# Shaping a nanobody against a bacterial aminotransferase

A glutamate projected from a helix, with hydrophobic side chains and a short strand beside it. It marked the site on a bacterial branched-chain amino acid aminotransferase where a nanobody (VHH) was modelled to bind. All complexes described here were computed, and the binding outcomes were predicted from them, not measured.

Target sequence: MFALLPIPNASEGRLALMTQQTTFSLEPNPNALDAATREALMRDPAFGRVFTDHMVTITWREGQGWQDAKVTARKPFSIDPACSVLHYGQEIFEGMKAYRGADGAVTLFRPLENARRFQASAKRMAMPALPESLFLEAIEQLVRVDQAWVPHGSGSLYLRPFMFANEVFLGIKPAFLASSRPPSLFSA

Starting nanobody: QVQLQESGGGLVQAGGSLRLSCAASGRIDDSYAMGWFRQAPGKEREFVAAIRGYSGRTYDADSVKGRFAISRDNAKNTVYLQMNSLKPEDTAVYYCAATERLLLRYTPSGMDYWGQGTQVTVSS

Modelled complex:
């Protein structure tokens, strides 16, 4: 699993990262599934609801850009109920697959196209564009740590890059004052 | 669609240095990883070094680590292999290669494009 946790800003921020190398910290999952358990889950026809052992996160902060790239155990996010994604649906995602070839090597086909679509989606949703290099490195780091989950033969490991706005807004403007229920407020 | 042209091979004394170049024509952008493989007589083609266009990160085979350095000039669409402290065991045909795939391990089967090769001979 692959996740990005940007801090929204009032203006779009983007770093030029042509020559930047970003180091992803790695905190291996101490509770990663053993091979027998993983293989049993992978044989199950309902396998498509099983997640792998790790996730990748990167954070964007206004005025600071992209930072805190890390690989950790898969775990829930802690989010504030006022988080903008819950109120405005400000999120984007991608989908791609990793495959294991006959020689055992793990590969992804043309992942830069996914990275570019992710940037176009971010622009449409008024979110900062993740540099292509960070997207691709995040994918590589995740697949490397979880490569045992890539099935042999014709199967694949599905990857879900996504990004959501987690800014906590400071107020809600009333939309309807005559209602006996709290008004629903939707901004445009 | 991509054509790769190696140059810079030749005969060199052990302990010497040589610099290989690989010029790419056609559409090359930061989506490509480019690198070098080599094949000694009677052996299989093996990985030497690669550079990822999108990050500039380099990868070296253990047998050449510390002696060879790969670099890229994006303006010229060219990769270089600086080979120092050459040994007779480095004698091989050196091939430039490129791929649009993201590979966890660089193998010949993972590469999409190949050059014609350039001979490097290291005499004792």
């Amino acid at each position: 699993m692959f996740a990005l946790l940007p801090i929204p800003n009032a203006s779009e921020g983007r770093l030029a990262l042509m020559t930047q190398q970003t180091t992803f910290s790695l905190e291996p999952n101490p509770n990663a599934l053993d091979a027998a358990t993983r293989e049993a889950l992978m044989r199950d026809p309902a396998f498509g609801r099983v997640f792998t052992d790790h996730m990748v996160t990167i954070t964007w902060r206004e005025g600071q850009g992209w930072q805190d790239a890390k690989v950790t155990a898969r775990k829930p996010f802690s989010i504030d109920p006022a988080c903008s994604v819950l109120h405005y649906g400000q999120e984007i995602f991608e989908g791609m697959k990793a495959y294991r070839g006959a020689d055992g090597a793990v590969t992804l086909f043309r992942p830069l196209e996914n990275a570019r679509r992710f940037q176009a989606s971010a622009k449409r949703m008024a979110m900062p564009a993740l540099p292509e290099s960070l997207f691709l490195e995040a994918i590589e780091q995740l697949v490397r740590v979880d490569q045992a989950w890539v099935p042999h033969g014709s199967g694949s490991l599905y990857l879900r890059p996504f990004m959501f706005a987690n800014e906590v807004f400071l107020g809600i403007k009333p939309a309807f004052l005559a209602s006996s229920r709290p008004p629903s407020l939707f901004s445009a | 669609q991509v054509q790769l042209q190696e140059s810079g091979g030749g005969l060199v004394q052990a302990g010497g240095s040589l610099r290989l170049s690989c010029a790419a024509s056609g559409r090359i952008d930061d989506s490509y990883a480019m690198g070098w493989f080599r094949q000694a007589p009677g052996k299989e083609r093996e990985f030497v070094a690669a550079i990822r266009g999108y990050s500039g990160r380099t990868y070296d085979a253990d047998s050449v680590k510390g002696r060879f350095a790969i670099s890229r000039d994006n303006a010229k669409n060219t990769v270089y292999l600086q080979m120092n402290s050459l040994k007779p065991e480095d004698t091989a045909v050196y091939y430039c290669a490129a791929t649009e795939r993201l590979l966890l391990r660089y193998t010949p089967s993972g590469m999409d494009y190949w050059g014609q090769g350039t001979q490097v001979t290291v005499s004792s």

Residues were numbered sequentially along each chain, not by an antibody scheme. The glutamate, target E140, initially met binder R52 and Y54 from CDR2 and L102 from CDR3. Binder L102 and L104 also paired through their backbones with target strand residues L108 and V106. Each variant added one mutation to the working design, the best binder up to that point.

## The polar contacts around the strand and helices

Binding after S109K was predicted to be worse than that of the starting design. In CDR3, serine had hydrogen-bonded to target D103, whereas lysine only grazed it. Despite the complementary charge, the long side chain probably fitted this spot poorly.

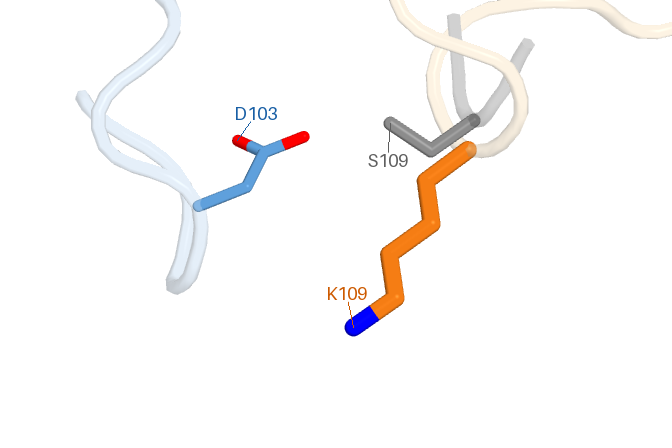
Binder S109K beside target D103, with the old side chain gray, the new one orange and the target residue blue. Dashes in these pictures mark polar contacts in a single prediction; the text counts only contacts that most of the models share.

Per the model, E100Q in CDR3 probably lowered affinity. The salt bridge to target R110 became a hydrogen bond with some packing, and the binder shifted. Because glutamine nearly matches glutamate in shape, the missing charge was the likely cost.

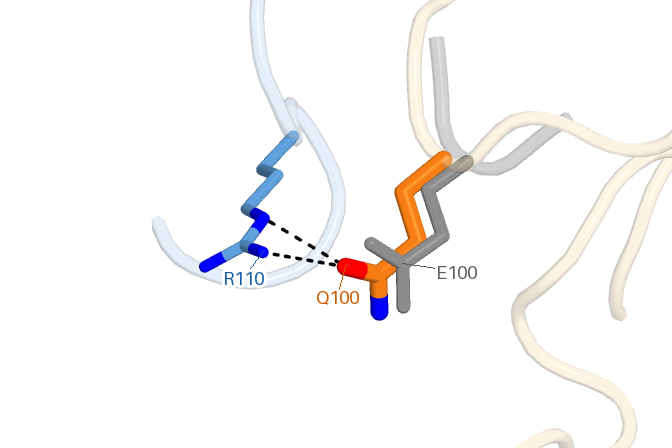
Binder E100Q beside target R110.

The neighbouring mutation, R101D, gave a binder predicted to be about as tight as the working design, and it was not adopted. Aspartate retained the packing against target F109 and added contact with target T107 and a hydrogen bond to the R110 backbone. The pose moved, however, and losses elsewhere, including the bond from binder Y54 to target E140, may have offset these gains.

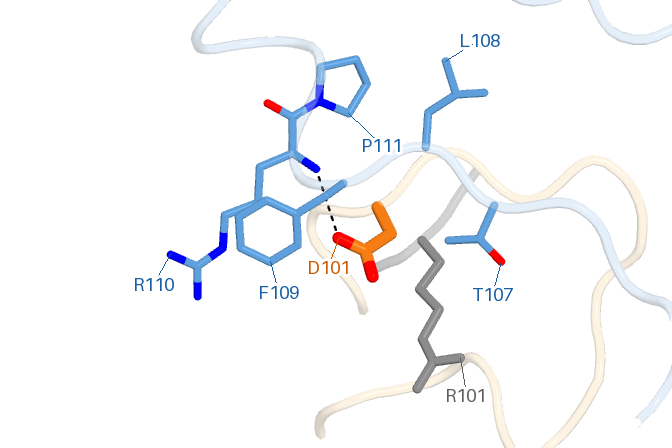
Binder R101D along target residues T107 to P111.

Predicted binding after Y59K in CDR2 was on par with that of the working design, so tyrosine stayed. It had only brushed target E140, and lysine found no lasting partner in the shifted pose. A positive charge near an acidic residue did not guarantee a salt bridge.

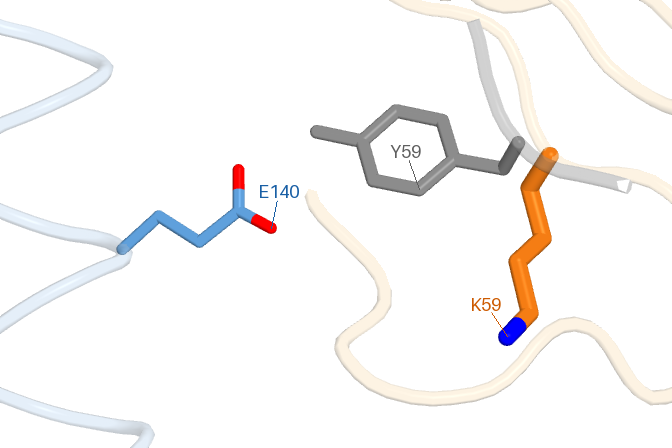
Binder Y59K near target E140.

According to the model, R105L in CDR3 probably lowered affinity sharply. Arginine had hydrogen-bonded to the backbone of target D103, which a leucine side chain cannot do. The variant could not be placed reliably on the target, so the structural cause remained uncertain.

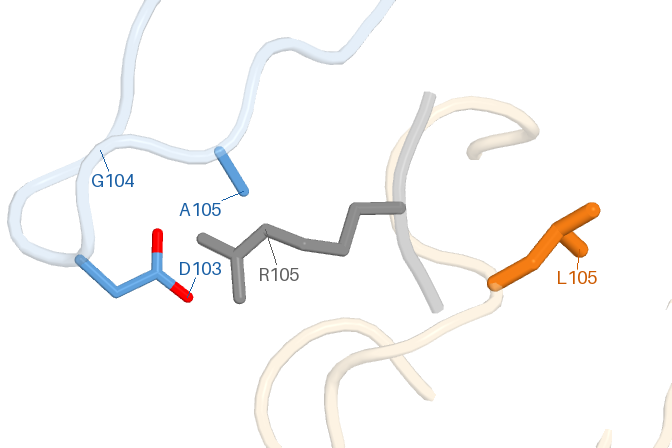
Binder R105L, laid onto the earlier design's pose, beside target D103, G104 and A105.

## The edges of the interface

The CDR2 mutation G56D produced a binder predicted to be tighter, and it became the working design. Glycine had made no consistent contact, and aspartate merely skimmed target Q21, too little to explain the gain. The effect may have been indirect: the binder repositioned, its Y32 gaining a hydrogen bond to target E140 and its L102 reaching target I139, while its D29 and S31 let go of target R116 and L112.

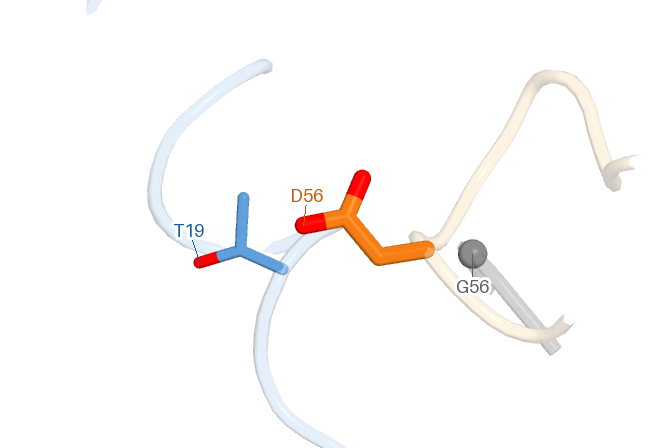
Binder G56D with target T19.

Binding after R105G was computed to be worse than that of the new working design. Here arginine lay only lightly against target D103, G104 and A105, and glycine kept no stable contact. Together with the leucine result, this suggested that arginine supplied something beyond close packing, perhaps attraction to the acidic D103 or support for the loop's shape.

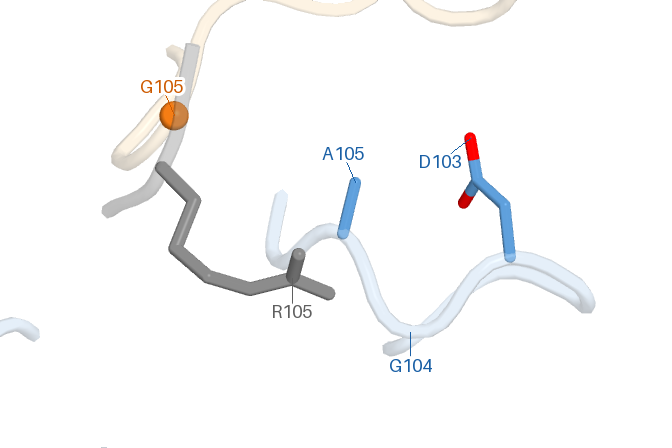
Binder R105G beside target D103, G104 and A105.

## The hydrophobic patch between strand and helix

In the model, L102M in CDR3 probably reduced affinity. Methionine preserved the backbone bond to target L108 and the packing against L108, P111 and E140, but exchanged target I139 for L136. The pose changed, and binder Y32 lost its bond to target E140. The flexible, unbranched side chain apparently fitted this hollow less well than leucine.

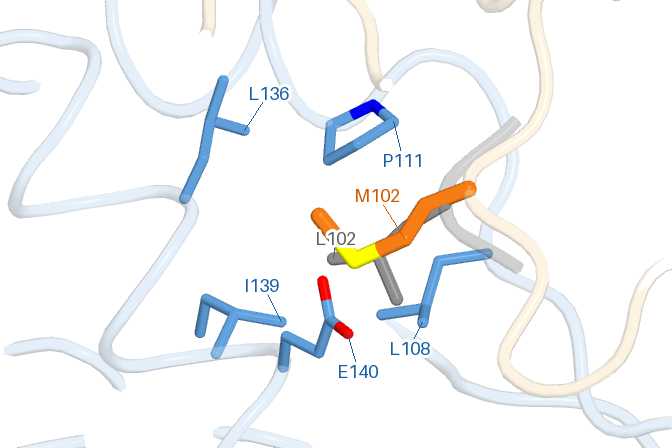
Binder L102M among target L108, P111, L136, I139 and E140.

Next came Y32F in CDR1, which gave a binder predicted to be looser than the working design. Tyrosine had rested against target L136 and hydrogen-bonded to E140, while phenylalanine maintained neither contact and the binder moved. The hydroxyl, the only difference between them, probably held the ring in place.

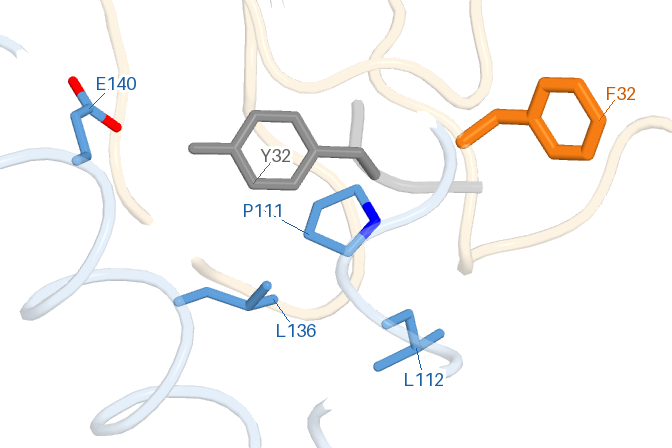
Binder Y32F near target P111, L112, L136 and E140.

Predicted binding after Y54S in CDR2 was better than that of the working design, and the mutation was carried forward alongside G56D. Tyrosine had lain against target S133 and L136, which serine scarcely reached. Other binder residues gained contacts: R52 with target L136, Y32 with target P111, and R57 through a salt bridge to target E140. Removing the bulky ring may have let these neighbours settle against the surface.

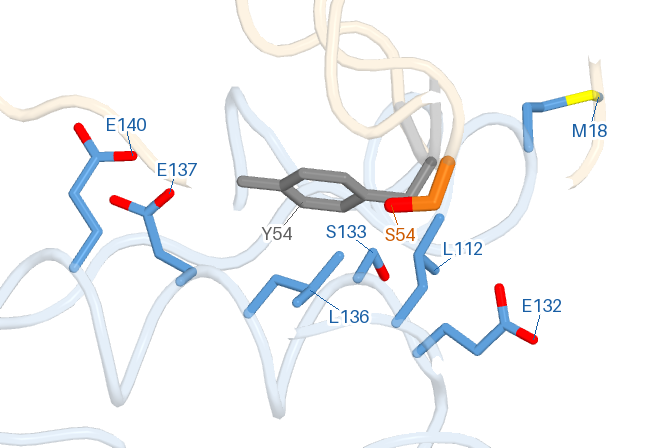
Binder Y54S near target L112, E132, S133, L136 and E140.

Per the model, L102I probably caused a large loss of affinity. Isoleucine kept leucine's contacts and even added packing on target L136 and a backbone hydrogen bond to target T107, so the local contacts did not explain the result. Branching nearer the backbone may have strained the fit, and CDR1 lost contacts with target R116 and P111.

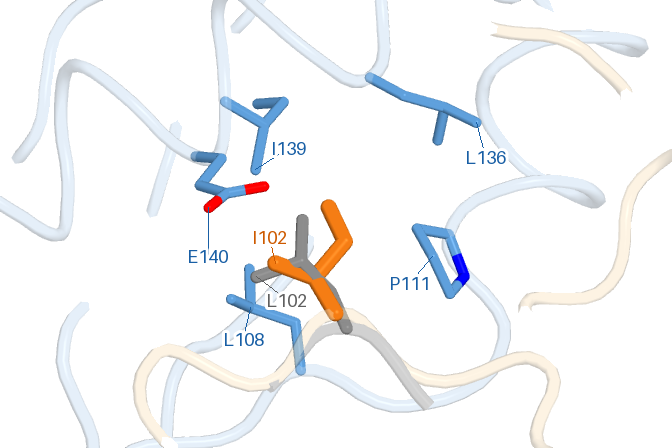
Binder L102I among target L108, P111, L136, I139 and E140.

## CDR2 and the acidic helix face

The mutation R57N yielded a binder expected to be looser than the working design. Arginine had formed salt bridges with target E137 and E140. The shorter, neutral asparagine offered only a hydrogen bond to E137, probably a poor substitute on so acidic a surface.

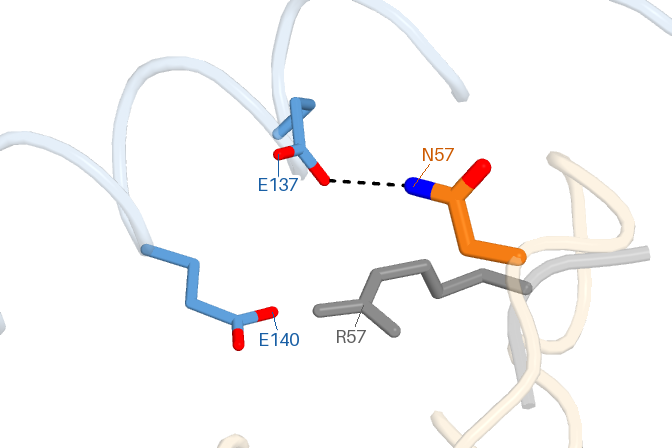
Binder R57N facing target E137 and E140.

Binding after R57F was also predicted to be worse. The ring packed against target Q21 and E137 but could form no salt bridge, and binder R52 lost contact with target L136. With both a polar and an aromatic replacement falling short, positive charge seemed the important property here.

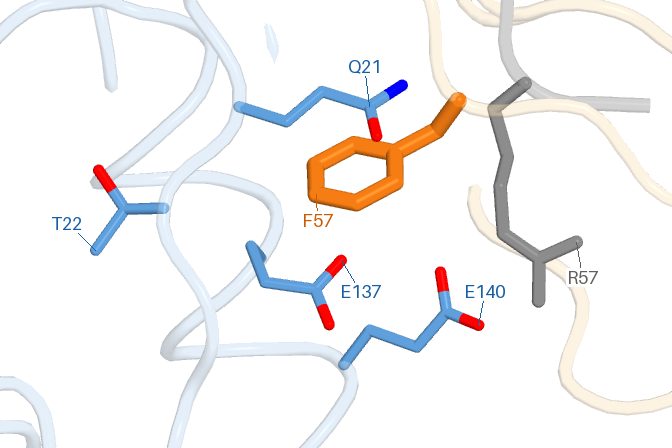
Binder R57F near target Q21, T22, E137 and E140.

By the model's estimate, D56G, which restored the original glycine, probably lowered affinity. Neither residue held a steady contact with the target, so direct interactions offered no explanation. Among the changes elsewhere, binder Y32 lost its packing against target P111 and L136, again suggesting that aspartate influenced how the loops sat.

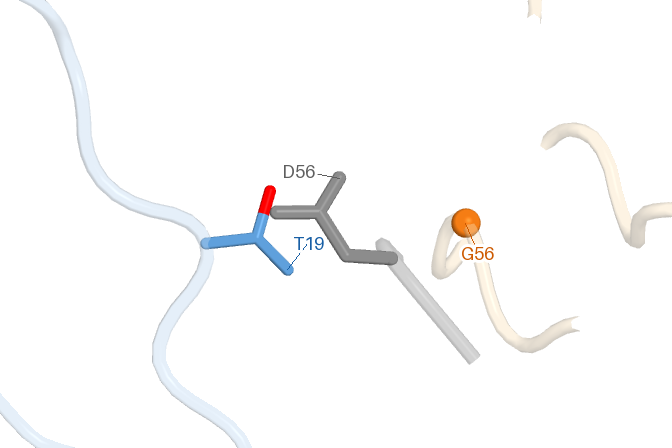
Binder D56G with target T19.

## CDR3 along the target strand

With L102R, the resulting binder was predicted to be far looser than the working design. Leucine had nestled among target L108, P111, I139 and E140, whereas the arginine variant yielded no trustworthy arrangement. A long, charged side chain was probably hard to accommodate in this largely hydrophobic space, even with E140 nearby.

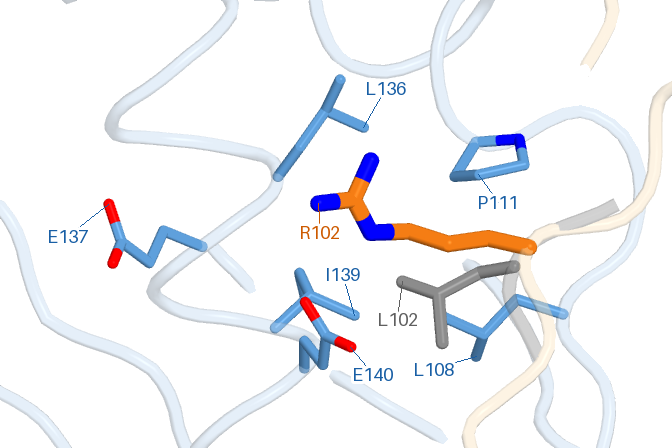
Binder L102R, laid onto the earlier design's pose, among target L108, P111, L136, E137, I139 and E140.

Binding after L103S was predicted to be better than that of the working design, and serine was kept. Leucine had leaned on target T107, while serine hydrogen-bonded to the backbone of target V106. Binder R101 also gained a hydrogen bond to target T107, although CDR1 gave up contacts with target R116 and P111. A small polar side chain plausibly suited the strand's exposed backbone.

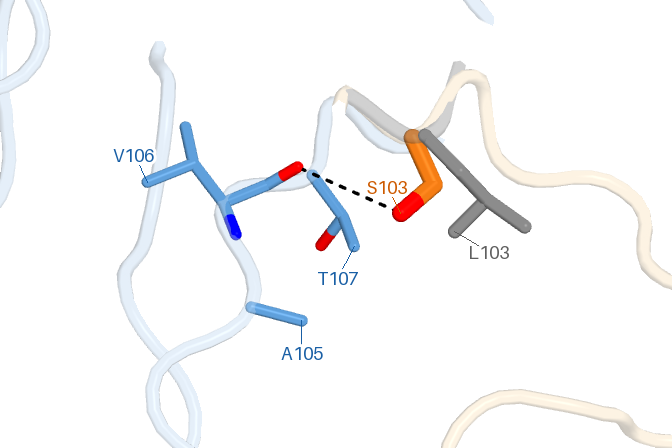
Binder L103S beside target A105, V106 and T107.

## The interface as a whole

The best design combined Y54S, G56D and L103S. It was predicted to bind far better than the starting nanobody, and its interface was modelled with confidence.

Final nanobody: QVQLQESGGGLVQAGGSLRLSCAASGRIDDSYAMGWFRQAPGKEREFVAAIRGSSDRTYDADSVKGRFAISRDNAKNTVYLQMNSLKPEDTAVYYCAATERLSLRYTPSGMDYWGQGTQVTVSS

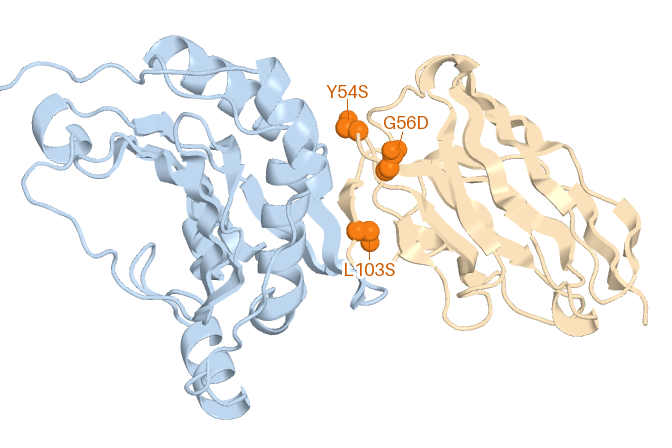
The final complex, with the target pale blue, the binder pale orange and the side chains changed by Y54S, G56D and L103S as orange spheres.

The predictions favored a CDR3 that paired with the target strand through binder L102 and L104. Position 102 called for leucine, with methionine poorer and isoleucine and arginine much poorer. Binder L104 packed against target V106, V143, R144 and Q147, but was never varied. Around this core, the preferred binder residues were an acidic E100 facing target R110, a small hydrogen-bonding S103, and R105 and S109 near target D103.

On the helix, the predictions favored positive charge opposite target E137 and E140, supplied by binder R57 and the unvaried R52. They also preferred a small serine at binder position 54, aspartate at 56 and tyrosine at 32, although the last two had no steady target contact in the final complex. Binder positions 59 and 101 tolerated the substitutions tried. The changes to avoid were neutralizing binder R57, E100 or R105, putting lysine at 109, removing the hydroxyl at 32 and, above all, reshaping the leucine at 102.